# Reading a minibinder interface through its mutations

The target is a Micrococcaceae protein annotated as containing an ATP-dependent DNA ligase family domain, and the sequence here may be just one domain of it.

Target sequence: MKWDGFRTVCLVGTGGVSLMSRQNKDLGRYFPDLVVAAAEQIPPGCVVDGEAVIWSGGRLDFDALQRRLVTSKAALPALVRELPASFVAFDVLAVAGHDTRMVPLSERRALLEELARDWSAPLTSPP

Starting binder, 63 residues: MNTFVEETPKKTVRAERRIIDGKKYLALYIFSKKTGKEKRELFPVKNNSEGYIKALIRLLLFQ

This is the structural model for those sequences.
């Protein structure tokens, strides 16, 4: 099933969190809710592959997601409160500073499940 | 239990729980049986459950 969101790679380092789009644009400015959550809940040295989504009115709302990108710094906090984002993780590309992309998918999924065991919103990793 | 070890024919990975200034870390010791060399690393963690540590070790053994 394809998620109706932005494919996003979350890179967590000692210096902060980057949220990188498929077009290599840092989306962190537009998703401070996801940046804060990742910094709090994902250990440094991890790179997590997933999708940024917004859930509104009982469905995924891609228009609300696109609106994040055109909202001013002054207006963004209100938008974040009204239409909060979620990050849906489906893979781990690095852990403890080690690139894991050549590791079998089953082992990467097992680590992701352990990593996400105690996650709270807005971070999630569906089965 | 504060120490976890697993190995393959190619390497041994040992992980030890550490608390430094009240913060959780894992000390990692990665020994190559081919070269006889050991890499030693220290990483902050958010949780250090047995499940997470074992999954991490298995990933590093595939490196």
């Amino acid at each position: 099933m394809k998620w109706d969101g932005f494919r996003t790679v979350c890179l967590v380092g000692t210096g902060g969190v980057s949220l990188m789009s498929r077009q290599n644009k840092d989306l962190g400015r537009y998703f401070p809710d996801l940046v804060v959550a990742a910094a709090e809940q994902i250990p440094p040295g991890c790179v997590v592959d997933g999708e940024a989504v917004i859930w509104s009115g009982g469905r995924l709302d891609f228009d609300a997601l696109q609106r994040r990108l055109v909202t001013s710094k002054a207006a963004l906090p209100a938008l974040v409160r009204e239409l909060p984002a979620s990050f849906v993780a489906f893979d781990v590309l690095a852990v403890a500073g080690h690139d894991t992309r050549m590791v079998p998918l089953s082992e990467r999924r097992a680590l992701l499940e352990e990593l996400a065991r105690d996650w709270s919103a807005p971070l999630t990793s569906p089965p | 239990m504060n120490t976890f070890v697993e190995e393959t024919p190619k390497k041994t990975v040992r992980a030890e729980r550490r608390i430094i200034d009240g913060k959780k870390y894992l000390a990692l010791y990665i020994f190559s049986k081919k070269t006889g060399k050991e890499k030693r690393e220290l990483f902050p963690v958010k949780n250090n459950s047995e499940g997470y540590i074992k999954a991490l070790i298995r990933l590093l053994l595939f490196q």

The target's site includes a hydrophobic patch (Val95, Ala96, Val103, Leu111, Leu115), the polar His98, Asp99, Glu107 and Glu114, and a stretch from Ala39 to Pro44. The binder meets it with its helix, its fourth strand and adjoining loops.

All structures and binding effects here are computed estimates that experiments would have to confirm. Each mutation is made in the best binder so far, called the parent, and is judged against it.

## L59R

What happens to binding in the L59R mutant? It likely drops sharply. In the binder's helix, Leu59 nestles among target Thr100, Val103, Glu107, Arg108 and Leu111. Arginine yields no reliable bound structure, suggesting that a long, charged side chain fits this partly hydrophobic pocket poorly.

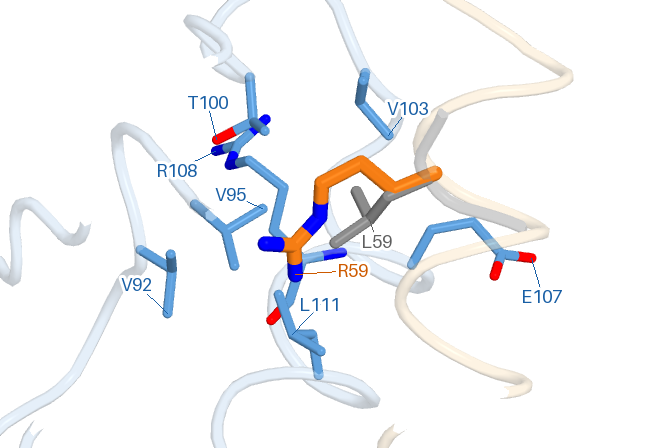
L59R is overlaid on the parent's pose near target Val103 and Leu111, with the old side chain gray, the new one orange and target residues blue. Each close-up shows one of several predicted models, with close polar atoms joined by dashes; a bond that most other predictions lack is treated as absent in the text.

## Q63E

True or false: the Q63E mutant and the parent bind about equally? True, as predicted, so the parent stays. The binder's last residue trades a hydrogen bond to the target's Asp99 backbone for a hydrogen bond and packing with His98, apparently an even exchange.

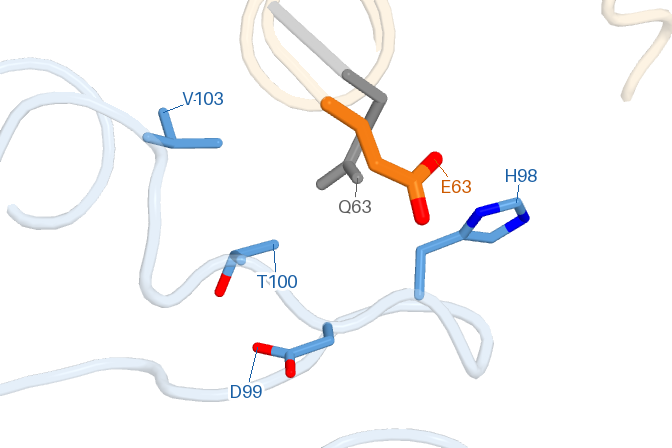
Q63E is shown with target His98, Asp99, Thr100 and Val103.

## L60Y

How would you characterise the effect of L60Y? Strongly unfavourable: predicted binding suffers. Leu60, in the binder's helix, rests against target His98, whereas the mutant cannot be placed with confidence. The larger ring may not fit there.

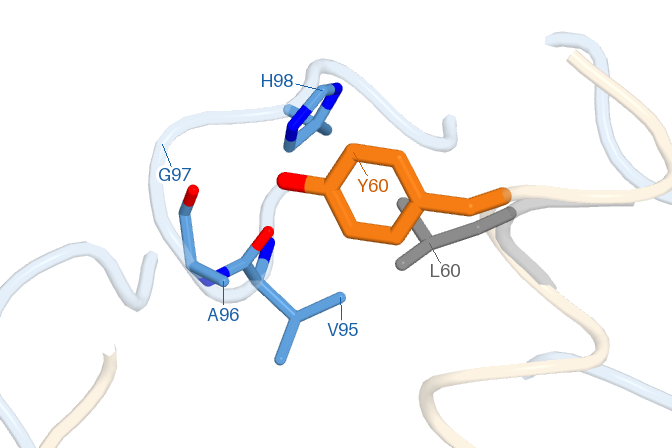
L60Y is overlaid on the parent's pose beside target Val95 to His98.

## F62N

Is F62N likely to strengthen binding? Yes, likely, and this mutant becomes the parent. At the end of the binder's helix, Phe62 touches target Val103, Pro104 and Glu107. Asparagine keeps the first two contacts, and binder Gln63 gains packing against target His98. A small polar residue may suit this spot near an acidic side chain better than a hydrophobic ring.

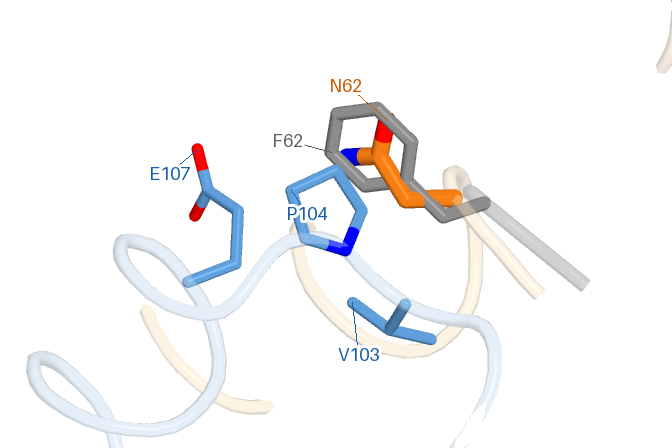
F62N is shown with target Val103, Pro104 and Glu107.

## K46Y

What happens to binding with K46Y? It likely falls a long way. From a binder loop, Lys46 hydrogen-bonds to the target's Ala39 backbone and lies along Glu40 to Pro43. Tyrosine gives no dependable complex, perhaps because a rigid ring cannot follow lysine's flexible path.

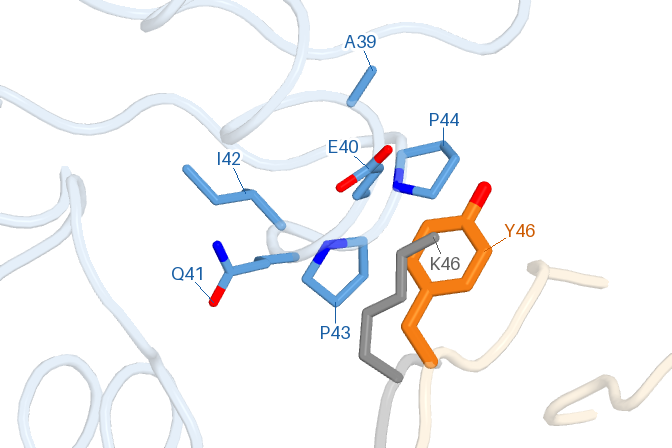
K46Y is shown with target Ala39 to Pro44.

## Y52D

The Y52D mutant binds about as well as the parent: true or false? False; it is predicted to bind far worse. Tyr52, in the binder's helix, contacts target Leu111, Glu114 and Leu115, and its backbone hydrogen-bonds to Glu114. The mutant's placement is uncertain, plausibly because aspartate removes hydrophobic surface and brings a negative charge near that glutamate.

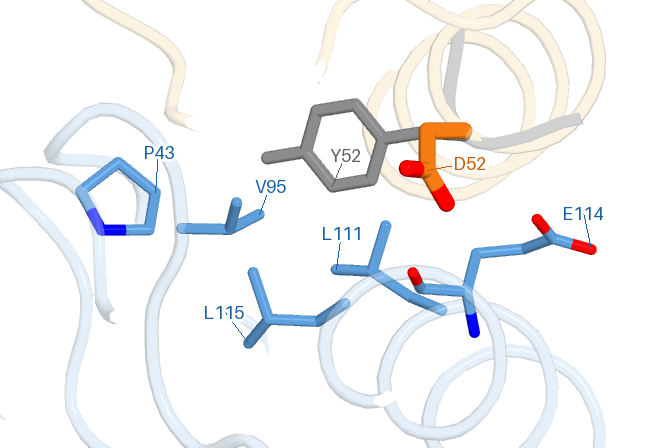
Y52D is overlaid on the parent's pose near target Leu111, Glu114 and Leu115.

## Q63N

How would you describe the effect of Q63N? Favourable: predicted binding improves, making F62N/Q63N the parent. The shorter amide keeps the hydrogen bond to the target's Asp99 backbone but leaves His98 to rest against Val103. Meanwhile, binder Leu59 and Asn62 both lose target Val103, and Asn62 also loses target Pro104. These contacts alone do not explain the gain.

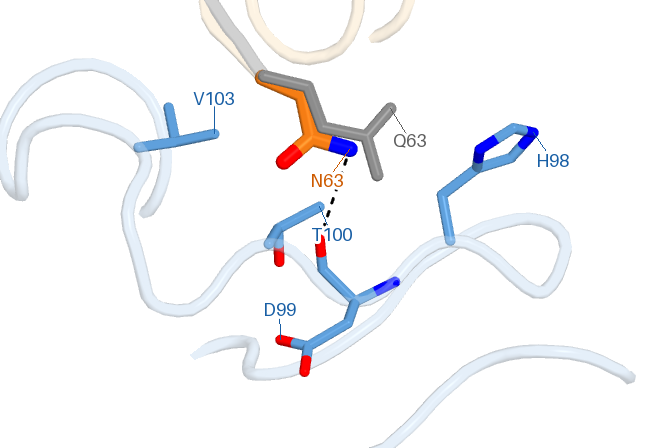
Q63N is shown with target His98, Asp99, Thr100 and Val103.

## K46V

Is K46V likely to strengthen binding? No, it probably weakens it greatly. Valine still touches target Gln41, Ile42 and Pro43, but loses Glu40 and the hydrogen bond to Ala39. The binder's helix contacts shift, and its Asn63 loses the bond to target Asp99. Lysine's reach and hydrogen-bonding tip both seem to matter.

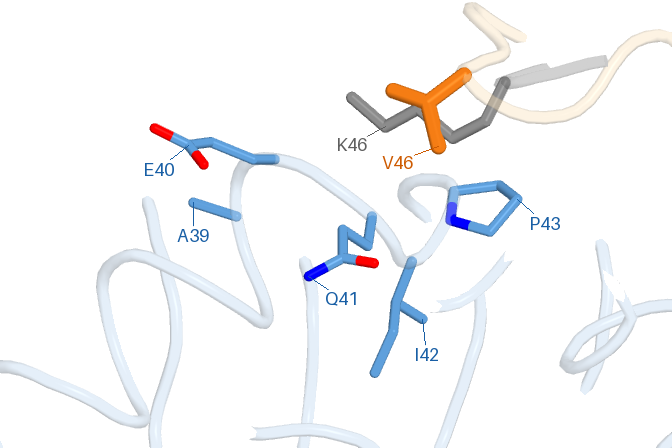
K46V is shown with target Ala39 to Pro43.

## K46Y on the F62N/Q63N parent

What happens to binding when K46Y is made in this parent? It likely goes down steeply again. Lysine's hydrogen bond and packing along target Ala39 to Pro43 give way to a glancing contact with Glu40. Binder Pro44 moves from target Pro44 to target Thr14, suggesting that the binder slips once this anchor is gone.

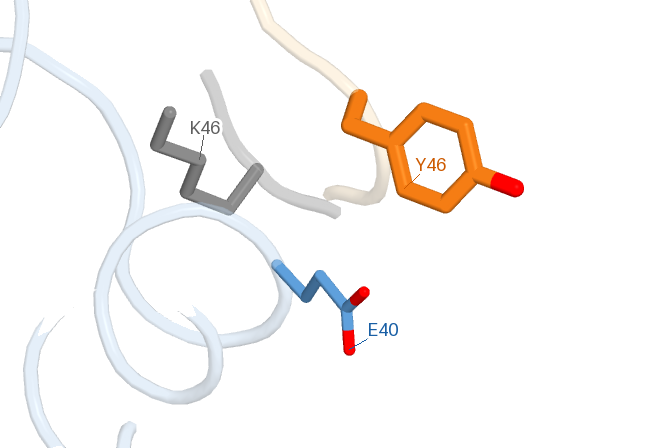
K46Y is shown near target Glu40, with the parent overlaid on the mutant's pose.

## P44D

True or false: P44D leaves binding about the same? False; computed binding is far worse. Pro44 in the binder's fourth strand sits against the target's own Pro44, and no convincing complex emerges with aspartate. Losing the nonpolar ring contact, proline's backbone restraint or both could be responsible.

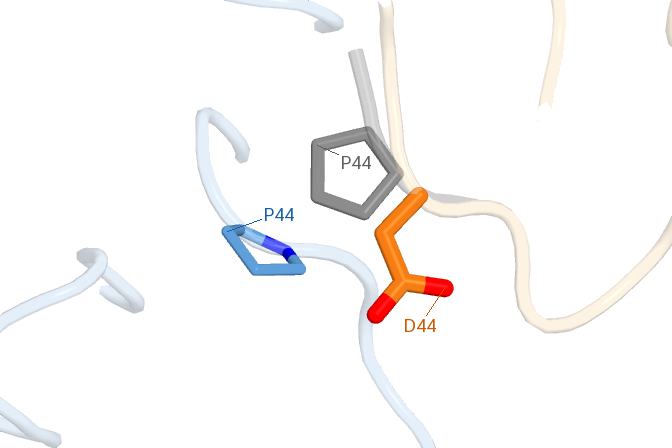
The binder's P44D is shown with target Pro44.

## G51S

How would you characterise the effect of G51S? Neutral: predicted binding is essentially unaltered, and the parent stays. Gly51 in the binder's helix only grazes target Glu114, while serine hydrogen-bonds to it. The new bond may merely replace bonds to water.

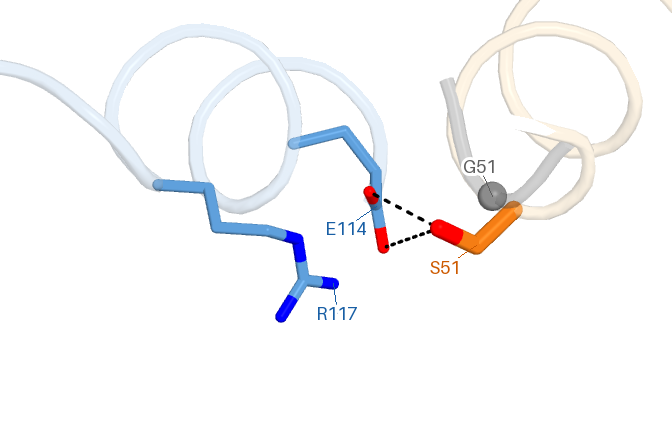
G51S is shown with target Glu114 and Arg117.

## Y52F

Is Y52F likely to strengthen binding? Yes, by a large predicted margin, and Y52F/F62N/Q63N becomes the parent. The ring still lies against target Leu111, Glu114 and Leu115, and the residue's backbone regains a hydrogen bond to Glu114. Binder Phe43 also picks up target Pro43 and Val95. Together with Y52D, this suggests that the site favours a hydrophobic ring, and that tyrosine's hydroxyl is costly to bury.

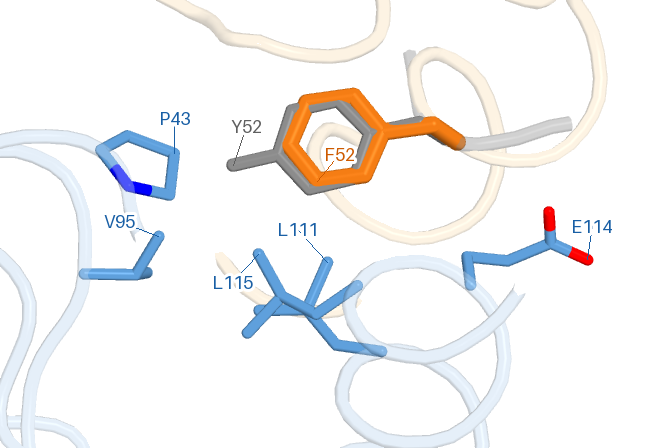
Y52F is shown with target Pro43, Val95, Leu111, Glu114 and Leu115.

## L59F

What happens to binding in the L59F mutant? It likely declines severely. Phenylalanine keeps target Thr100 and Leu111, loses Arg108 and adds Val95, His98 and Val103. Among other shifts, binder Phe43, Lys46 and Phe52 lose target Val95, Ile42 and Leu111, respectively. As with arginine, the residue may be too large, gaining contacts at its neighbours' expense.

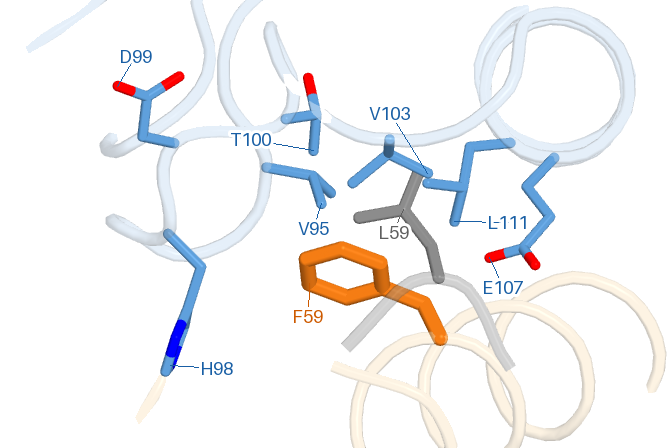
L59F is shown with target residues including Val95, His98, Thr100, Val103 and Leu111.

## L60I

The L60I mutant and the parent bind about equally: true or false? False; the mutant is expected to bind far worse. Leucine leans on target His98, but isoleucine gives no trustworthy bound arrangement. Since tyrosine also fares badly, shape seems important, and isoleucine's branch near the backbone is less suited to a helix.

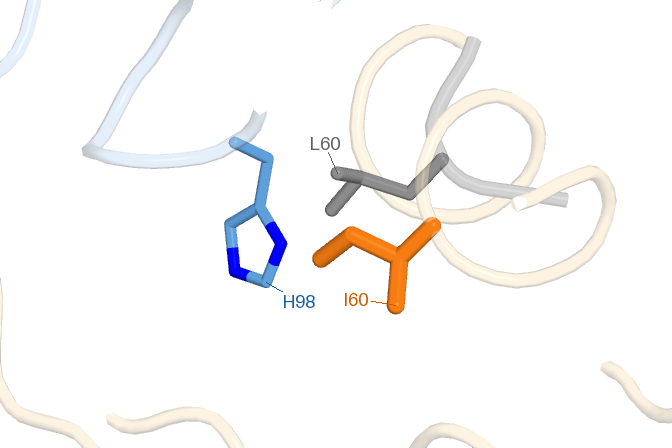
L60I is shown with target His98.

## F43L

How would you describe the effect of F43L? Very unfavourable: modelled binding suffers heavily. Phe43, in the binder's fourth strand, spans target Pro43, Val95 and Ala96, while leucine reaches only Ala96. The broad ring probably bridges two parts of the site.

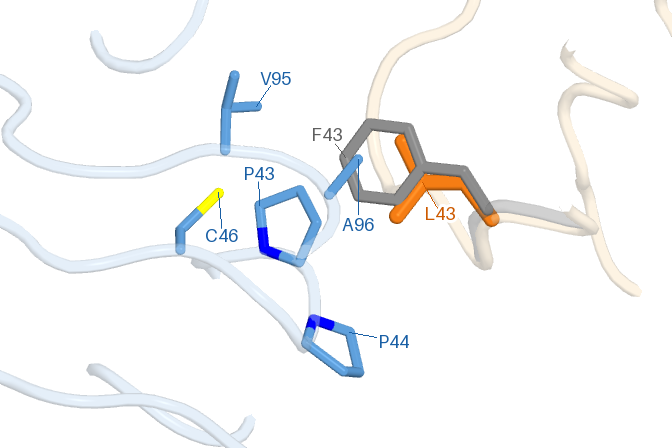
F43L is shown with target Pro43, Pro44, Cys46, Val95 and Ala96.

## E41D

Is E41D likely to strengthen binding? No, it is probably neutral, so the parent stays. In the binder's fourth strand, the shorter acid keeps the hydrogen bond to target His98 but no longer packs against it. New contacts from binder Ile30 to target His98 and binder Phe43 to target Cys46 may compensate.

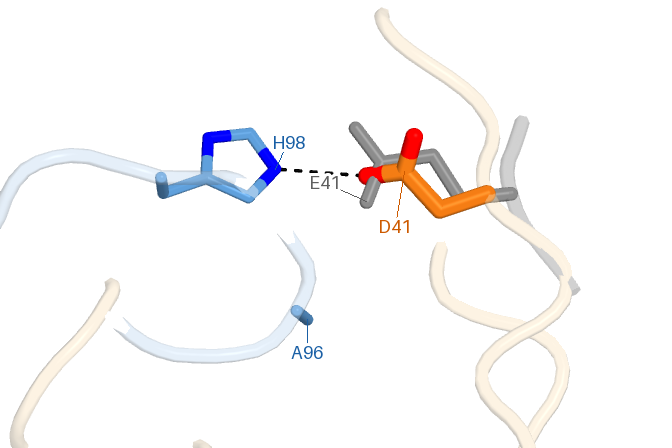
E41D is shown with target Ala96 and His98.

## L28W

What happens to binding with L28W? It likely goes far down. Leu28, in the binder's third strand, only brushes target Ala96, and the mutant has no well-defined placement. So slight a contact does not explain the loss, though tryptophan might crowd the interface or the binder's own fold.

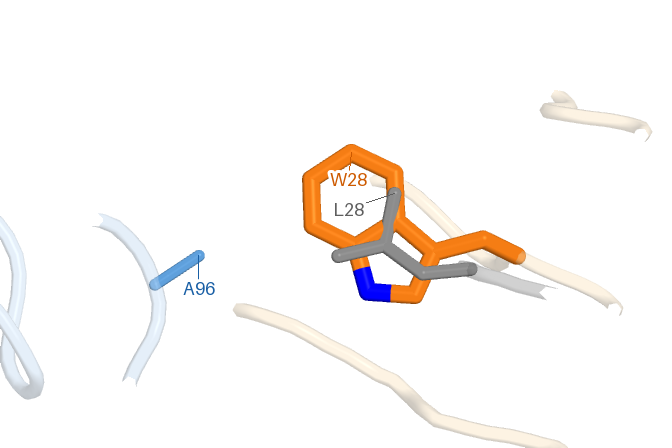
L28W is shown with target Ala96.

## The resulting binder

The best design overall is Y52F/F62N/Q63N. It has a confidently modelled interface and is predicted to bind far better than the starting binder.

Final sequence: MNTFVEETPKKTVRAERRIIDGKKYLALYIFSKKTGKEKRELFPVKNNSEGFIKALIRLLLNN

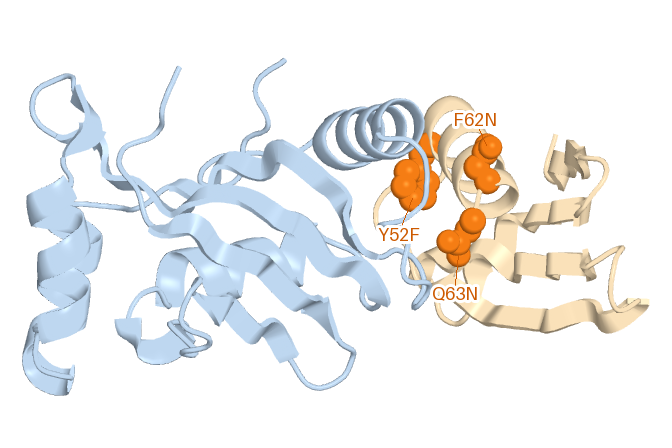
The final complex is shown with the target pale blue, the binder pale orange and the Y52F/F62N/Q63N side chains as orange spheres.

## What this target wants from a binder

The predictions favour a closely fitted hydrophobic centre: binder Phe52 against target Leu111 and Leu115, binder Leu59 against target Thr100, Arg108 and Leu111, and binder Leu60 against target His98. Beside it, they favour the binder's broad Phe43 ring over target Pro43, Val95 and Ala96, its Pro44 against the target's proline, and its long Lys46 reaching the target's Ala39 backbone.

At the binder's tail, the small polar asparagine is preferred at positions 62 and 63. Position 41 accepts either acid and position 51 accepts glycine or serine, so an extra hydrogen bond need not improve predicted binding.

The predictions argue against extra bulk at binder positions 28, 59 and 60, charge at 44, 52 and 59, isoleucine at 60, leucine at 43, and valine or tyrosine at 46. On this surface, the fit of each side chain appears to matter more than how many residues it touches.